# Shaping a minibinder against LprG

The binder covers a patch of strands, loops and nearby helix on LprG, the lipoarabinomannan carrier protein of Mycobacteroides abscessus. Leucines, a methionine and a valine give this surface a greasy character, with serines, glycines and a few charged residues around them. Every structure here is computed, and anything described as an effect on binding is a prediction, not a measurement.

The target sequence: CSKTDKADPNLPEAATLLSESAATTKTQTSTHIVLKVTGDKPTLKLSDLTGDLTTKPAVAAKGTAKTGGLELPFVVVDGELFAQLGSAYSSMGPVKDVYDVGLILDPNKGLANLLANITGAKSEKTETIDGVDSVLVTGTMSKDALNTFTGGTTLTADIPAKAWIQKDGNHALTKISVDTSPGNTIEMSLSDWGKPVTVDKPAQ

The starting minibinder, 91 residues long: SEERERRVREAKKYIQEVMAFMIRKAIRLARIKKEGNDKKKIEKVRKKAEKKKAEYLKYMEENKDLAPYLEDDIAIAEFLMDFVKELANNN

This is the structural model for those sequences.
């Protein structure tokens, strides 16, 4: 199994991969997410997150977030964020006060929109991401698309981006990475697309 | 020992409430900074967090015989208190 194969001269065209991956992503209602932040941390000092997200029957998520070195299991259901503190979950209020997790799979504002807004794209090589043979696509991410995704307005210029897209099949996105500034990177890996996710409201 | 177990359960519940309070204050601070960094609102949150911390410290002194049974809870609560203080004092 080759993780670091050099450029393959017959790689699929980058624009086609991005367009097809965006179309595939718009059809998806669930995924497993691994997020890693390198360098300067976002608000609340989130550094790592692993979790499952679904949009059906309604937006819900569950997982574990690492904030400032503290690992907190979380649940999002009915628009409410719960965090496990010791042996019990406590309500933290509306999840939108932290981040609107429904944006991630939103067809117009989420990952599909990011994929549609990478320009100057080039297919670089094949690489295995979480057991999935993927094509690395490099390009320039629209600042407006990324600001929409994050819910912020901090980017004033387009930035470098990398997307790993399943080589075969439906071209699912397997990883996306953006360099917000030198030494500062946000990476998101995606897997188990379409796998059913059930999230129960925690007892308090 | 049954009395101690009851007191430990009550203490864990209290400390969990302090943790939840601090996380909600951290979320409030993050929101204020995103919405314009109103220093007056930040100072109000900082004061509420400091008052809660003072109440917590008094509670823990009054129950310090329970501390060996609460080490993880104490570590988390004090981490969150420091986290809120950092968020309130930066920019």

Each step edits the parent sequence, meaning the best design so far, and is compared with it. Edits carry forward only when they improve on that parent.

## The two helices and the surface beneath them

What happens with tyrosine in place of Ala20, on the binder's first helix? Predicted affinity decreases sharply. Alanine only grazes the target's Leu85, Ser90 and Met92, whereas tyrosine presses against them and hydrogen-bonds to Ser90. However, the binder shifts and its Arg24 loses hold of the target, suggesting that the ring needs more room than this spot offers.

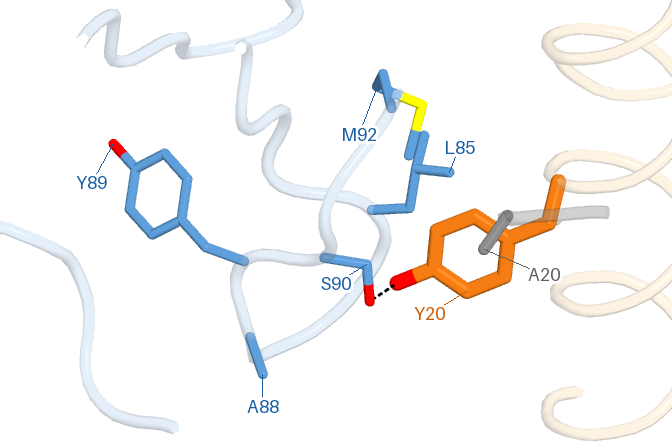
Tyrosine (orange) in place of Ala20 (gray), with the target's Leu85, Ser90 and Met92 among the residues in blue. The close-ups each come from a single predicted structure, whose polar contacts are dashed; the text follows the consensus of the predictions, so the two can differ.

On the second helix, how does isoleucine fare in place of Phe79? The predicted effect is neutral. Isoleucine gives up the ring's contact with target Gly68 but stays against Leu70, so an aromatic side chain appears dispensable here.

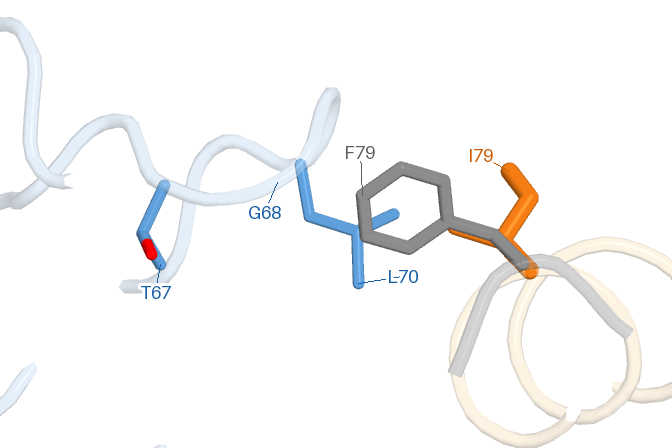
Isoleucine in place of Phe79, beside target Thr67, Gly68 and Leu70.

What does glutamate do in place of Arg9? Predicted affinity holds steady. Neither side chain makes lasting contact with the target from this early part of the first helix, which probably explains why reversing the charge matters so little.

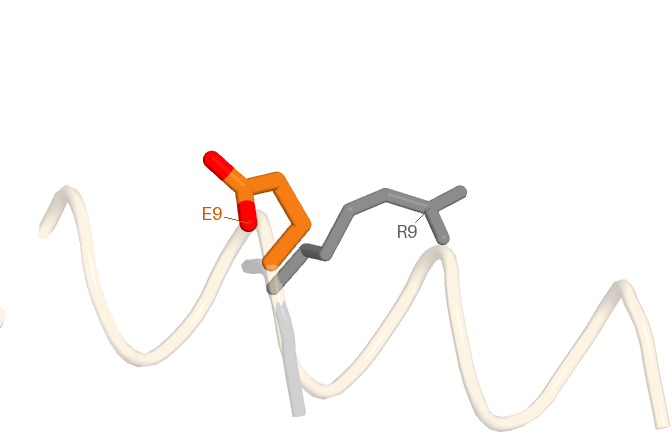
Glutamate in place of Arg9, with no target residue near enough to show.

Farther along that helix, what about leucine in place of Arg24? This is computed to be strongly unfavorable. Arginine lies against target Met92 and hydrogen-bonds to the backbone of Ser91. Leucine cannot make that bond, a plausible cause, though the edited binder cannot be placed reliably enough to read its contacts.

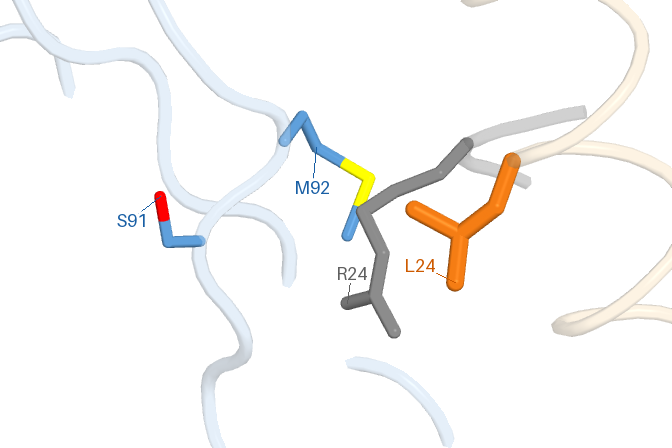
Leucine in place of Arg24, near target Ser91 and Met92.

How does the design respond to valine in place of Gln16? Affinity is expected to stay about the same. Valine preserves this first-helix position's contact with target Leu85 and drops the hydrogen bond to Ser90. That bond may be worth little, or new contacts elsewhere may offset its loss.

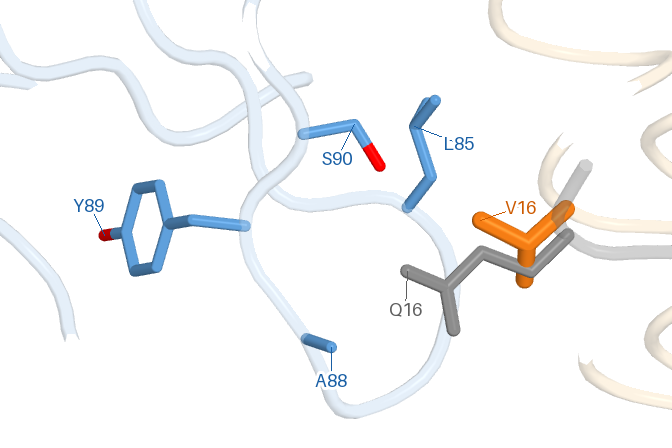
Valine in place of Gln16, with target Leu85, Ala88 and Ser90.

What follows from valine in place of Ile27, also on the first helix? The predicted effect is large and negative. Isoleucine reaches target Asp97 and Val98, while valine, one carbon smaller, meets Met92 instead. The binder moves, and its Met19 and Arg24 lose their contacts, so isoleucine's reach seems to help seat the whole helix.

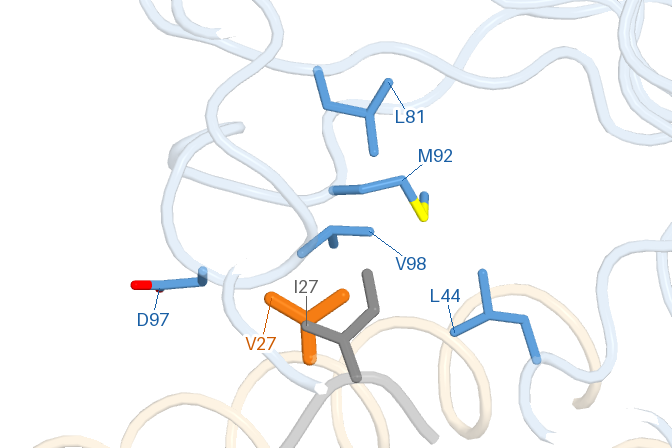
Valine in place of Ile27, among target Leu44, Met92, Asp97 and Val98.

And valine in place of Ala20? Predicted affinity hardly moves. Valine turns alanine's glancing touch on target Met92 into firmer contact, while the binder's Arg24 comes away from that methionine. Modest extra bulk apparently fits where tyrosine does not.

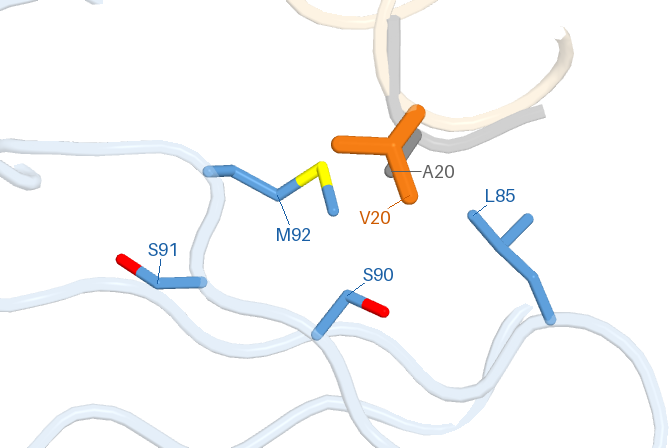
Valine in place of Ala20, facing target Leu85, Ser90 and Met92.

What comes of tyrosine in place of Arg24? The edit is expected to reduce affinity greatly. As with leucine, no dependable bound arrangement emerges. Tyrosine can donate a hydrogen bond, but its rigid ring probably cannot follow arginine's flexible path along target Met92 to the Ser91 backbone.

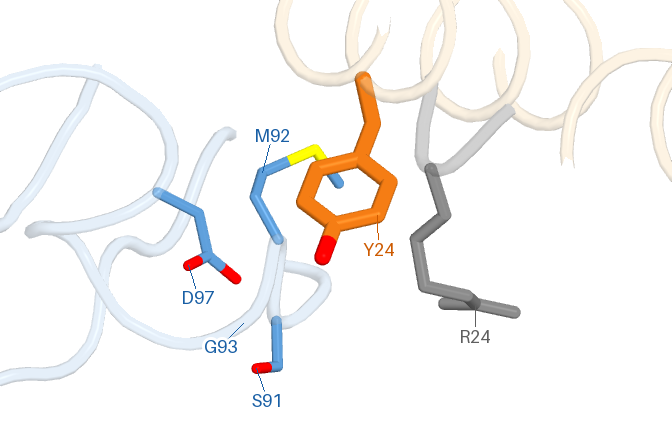
Tyrosine in place of Arg24, near target Ser91, Met92 and Asp97.

How does leucine do in place of Gln16? It is computed to be slightly unfavorable. Like valine, it touches target Leu85 without bonding to Ser90. This time the binder's Met19 also loses target Leu85 and its Phe79 loses target Leu70, hinting that leucine's shape mildly disturbs the fit.

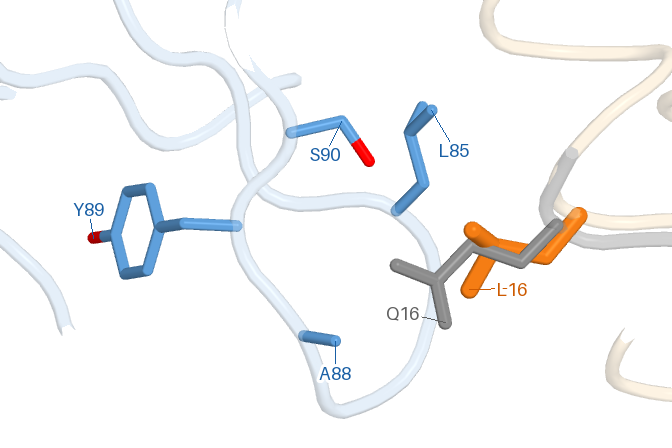
Leucine in place of Gln16, beside target Leu85, Ala88 and Ser90.

## Around the rim of the site

What is the effect of glutamate in place of Ile76, on the second helix? Predicted affinity is essentially unchanged. Both side chains rest against target Leu70. Glutamate's methylene groups may supply enough nonpolar surface to stand in for isoleucine.

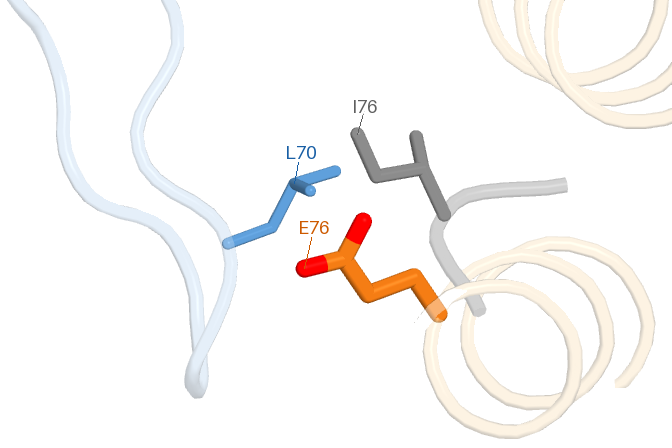
Glutamate in place of Ile76, next to target Leu70.

What if one step combines arginine in place of Lys34, glutamate in place of Lys47 and isoleucine in place of Met81? The set is computed to be neutral, so the starting design remains the parent sequence. On the first helix, position 34 trades a faint touch on target Thr150 and Gly151 for an equally faint one on Asp97 and Val98. Binder positions 47 and 81, on the second helix, have no persistent target contact before or after.

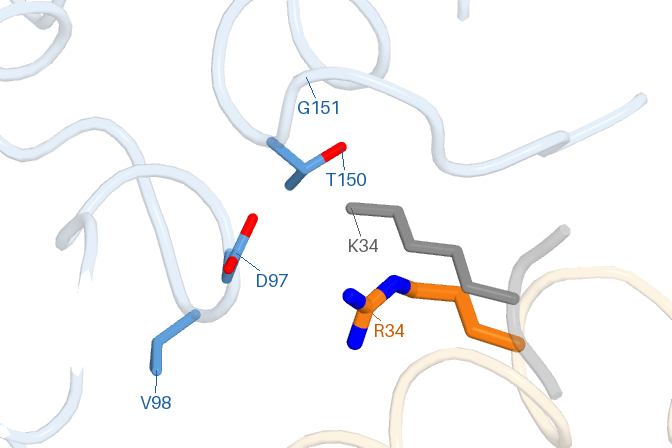
Arginine in place of Lys34, with target Asp97, Val98, Thr150 and Gly151.

What does lysine do in place of Arg31? Predicted affinity increases, and the edit enters the parent sequence. From this first-helix position, arginine merely brushes target Lys96 and Asp97, whereas lysine settles against Asp97 and forms a salt bridge. Both are positively charged, so the gain likely reflects how well the shorter side chain positions its charge.

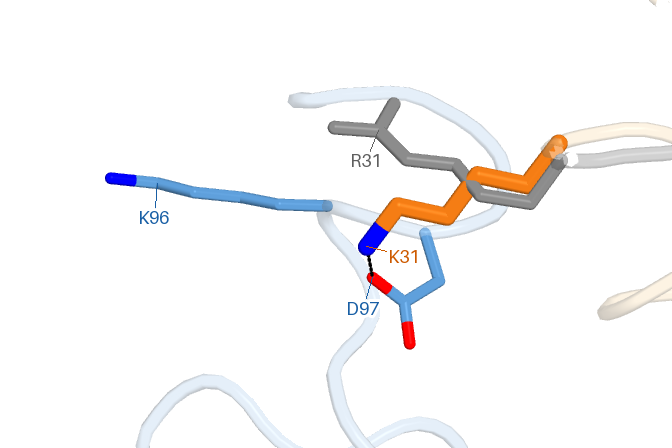
Lysine in place of Arg31, beside target Lys96 and Asp97.

## The leucine-rich patch and its flanking loops

How does leucine fare in place of Ile23, on the first helix? It is expected to enhance affinity greatly, and it joins Lys31 in the parent sequence. Leucine keeps isoleucine's contacts with target Leu85 and Met92 and also reaches Leu72, although the binder's Ala30 leaves target Thr43. Leucine and isoleucine are isomers, so moving the branch away from the backbone probably gives a better fit against these nonpolar strands.

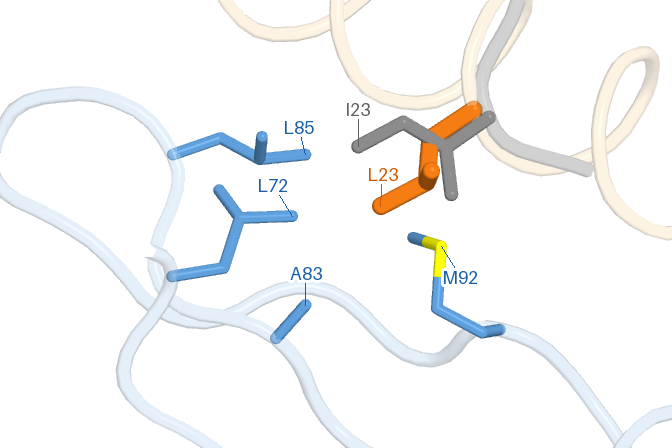
Leucine in place of Ile23, among target Leu72, Ala83, Leu85 and Met92.

What results from threonine in place of Ala20, phenylalanine in place of Leu23 and tyrosine in place of Lys34? Together they leave predicted affinity about level, and none is kept. Threonine engages target Ser90 and Met92 more closely than alanine does, hydrogen-bonding to the serine. Phenylalanine retains target Leu72 and Met92 but loses Leu85, and tyrosine bonds to the backbone of target Gly151 and Gly152, a loop that lysine only skims. Gains and losses may cancel, but this step cannot separate them.

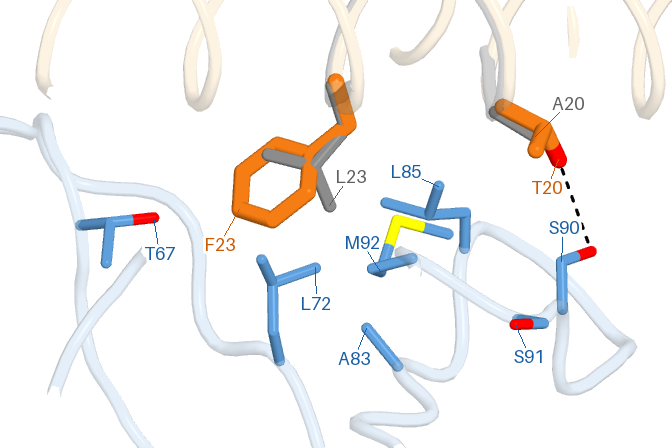
Phenylalanine in place of Leu23 and threonine in place of Ala20, with target Leu72, Leu85, Ser90 and Met92.

How does the current parent sequence respond to glutamate in place of Ile76? Again the predicted effect is neutral. Isoleucine now only grazes target Leu70 and Gly86, while glutamate leans on Leu70 and hydrogen-bonds to the Gly86 backbone. The cost of drawing a charged group out of water may offset these gains.

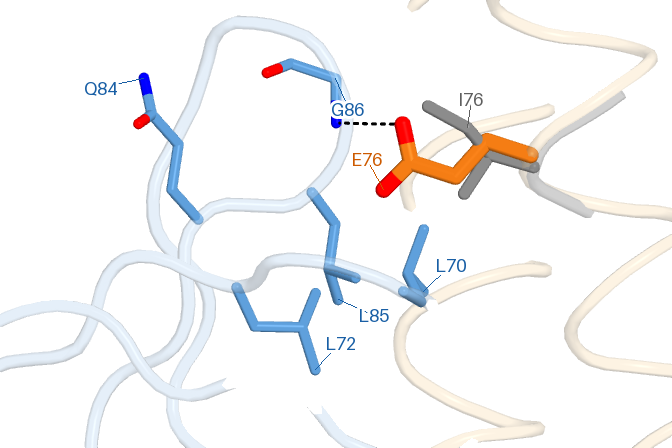
Glutamate in place of Ile76, near target Leu70, Leu85 and Gly86.

What about methionine in place of Ala26, on the first helix? Predicted affinity probably decreases, and alanine stays. Methionine makes fuller contact with target Leu44, which alanine scarcely reaches, so the contacts do not explain the apparent loss.

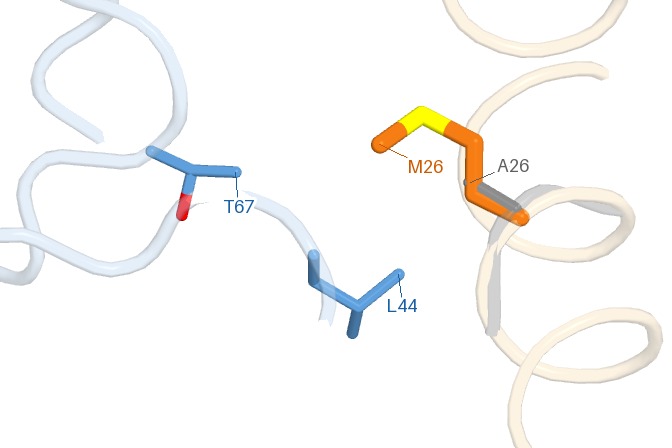
Methionine in place of Ala26, beside target Leu44 and Thr67.

On the second helix, what happens with tryptophan in place of Phe83? No real change in affinity is expected. The larger ring keeps contact with target Leu44 and Lys45 and extends to Thr67. Phenylalanine seems already to cover the surface that matters.

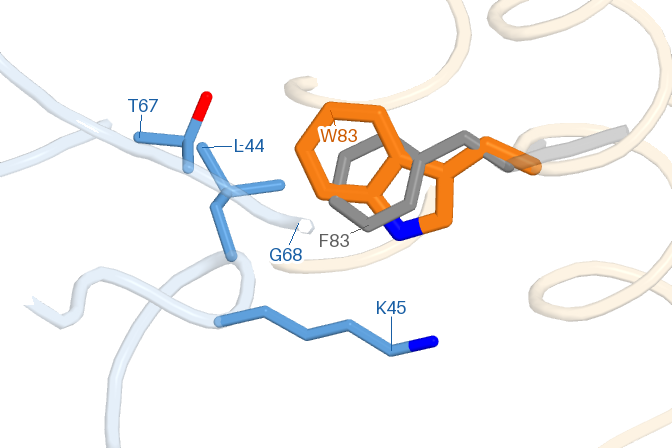
Tryptophan in place of Phe83, with target Leu44, Lys45 and Thr67.

What comes of combining alanine in place of Met19, glutamate in place of Ile76 and threonine in place of Phe79? The combination is computed to be favorable, and all three edits pass into the parent sequence. Alanine still touches target Leu85, although the binder's Leu23 no longer does. Glutamate replaces a loose fit with contacts to target Leu70 and Leu85 and a hydrogen bond to the Gly86 backbone, while threonine keeps target Leu70 and exchanges Gly68 for Gly69. Glutamate alone was neutral, so the smaller side chains may help it settle, but no single edit can take the credit.

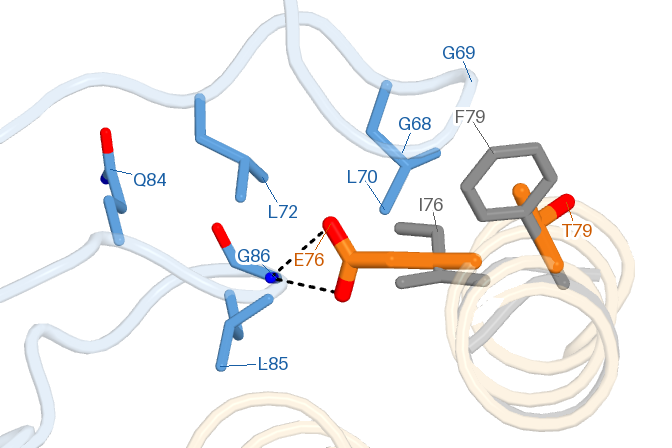
Glutamate in place of Ile76 and threonine in place of Phe79, with target Gly69, Leu70, Leu85 and Gly86.

What does arginine in place of Lys34 do by itself? Predicted affinity stays much the same, and lysine remains. Arginine hydrogen-bonds to the backbone of target Asp97, whereas lysine hovers near Thr150, Gly151 and Gly152. A bond at the rim may offer little over bonding to water.

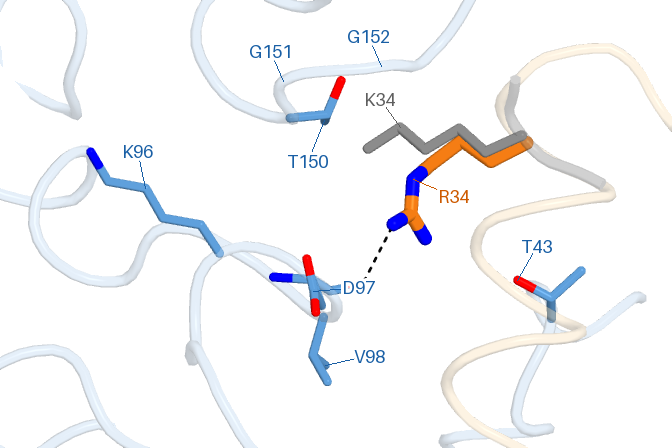
Arginine in place of Lys34, near target Asp97, Val98 and Gly151.

## The interface as a whole

The best design carries alanine in place of Met19, leucine in place of Ile23, lysine in place of Arg31, glutamate in place of Ile76 and threonine in place of Phe79. Its predicted affinity is far higher than that of the starting design, and its interface is modelled with confidence.

Its sequence: SEERERRVREAKKYIQEVAAFMLRKAIRLAKIKKEGNDKKKIEKVRKKAEKKKAEYLKYMEENKDLAPYLEDDIAEAETLMDFVKELANNN

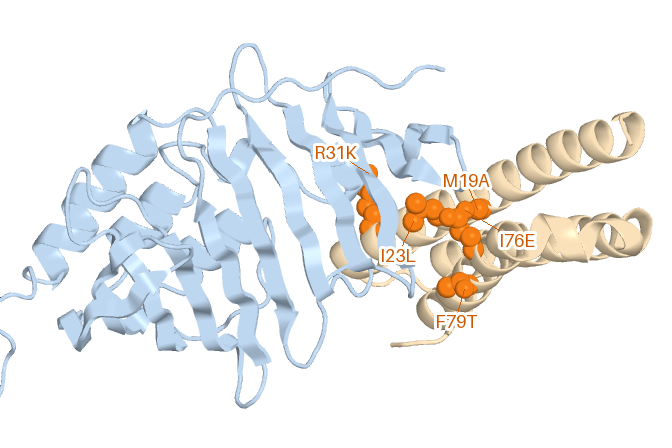
The final complex, with the target pale blue, the binder pale orange and the side chains that differ from the start as orange spheres.

The predictions favor a first helix that lays closely fitting aliphatic side chains across the target's nonpolar patch: leucine at binder position 23 against target Met92, and isoleucine at 27 against target Leu44, Met92 and Val98. They also favor well-placed polar partners, with arginine at binder position 24 bonding to the target's Ser91 backbone and lysine at 31 pairing with target Asp97.

On the second helix, Leu80 covers target Leu70, and either phenylalanine or tryptophan at 83 suits target Leu44 and Lys45. The binder's Glu76 and Thr79 are favored as a set with Ala19, around target Leu70, Leu85 and Gly86.

The same predictions argue against a bulky ring at binder position 20, leucine or tyrosine at 24 and a shorter side chain at 27, and more weakly against leucine at 16 and probably methionine at 26. Extra hydrogen bonds from position 34 bring no evident gain, so the computed preference is for the right size and shape at each position over simply adding contacts.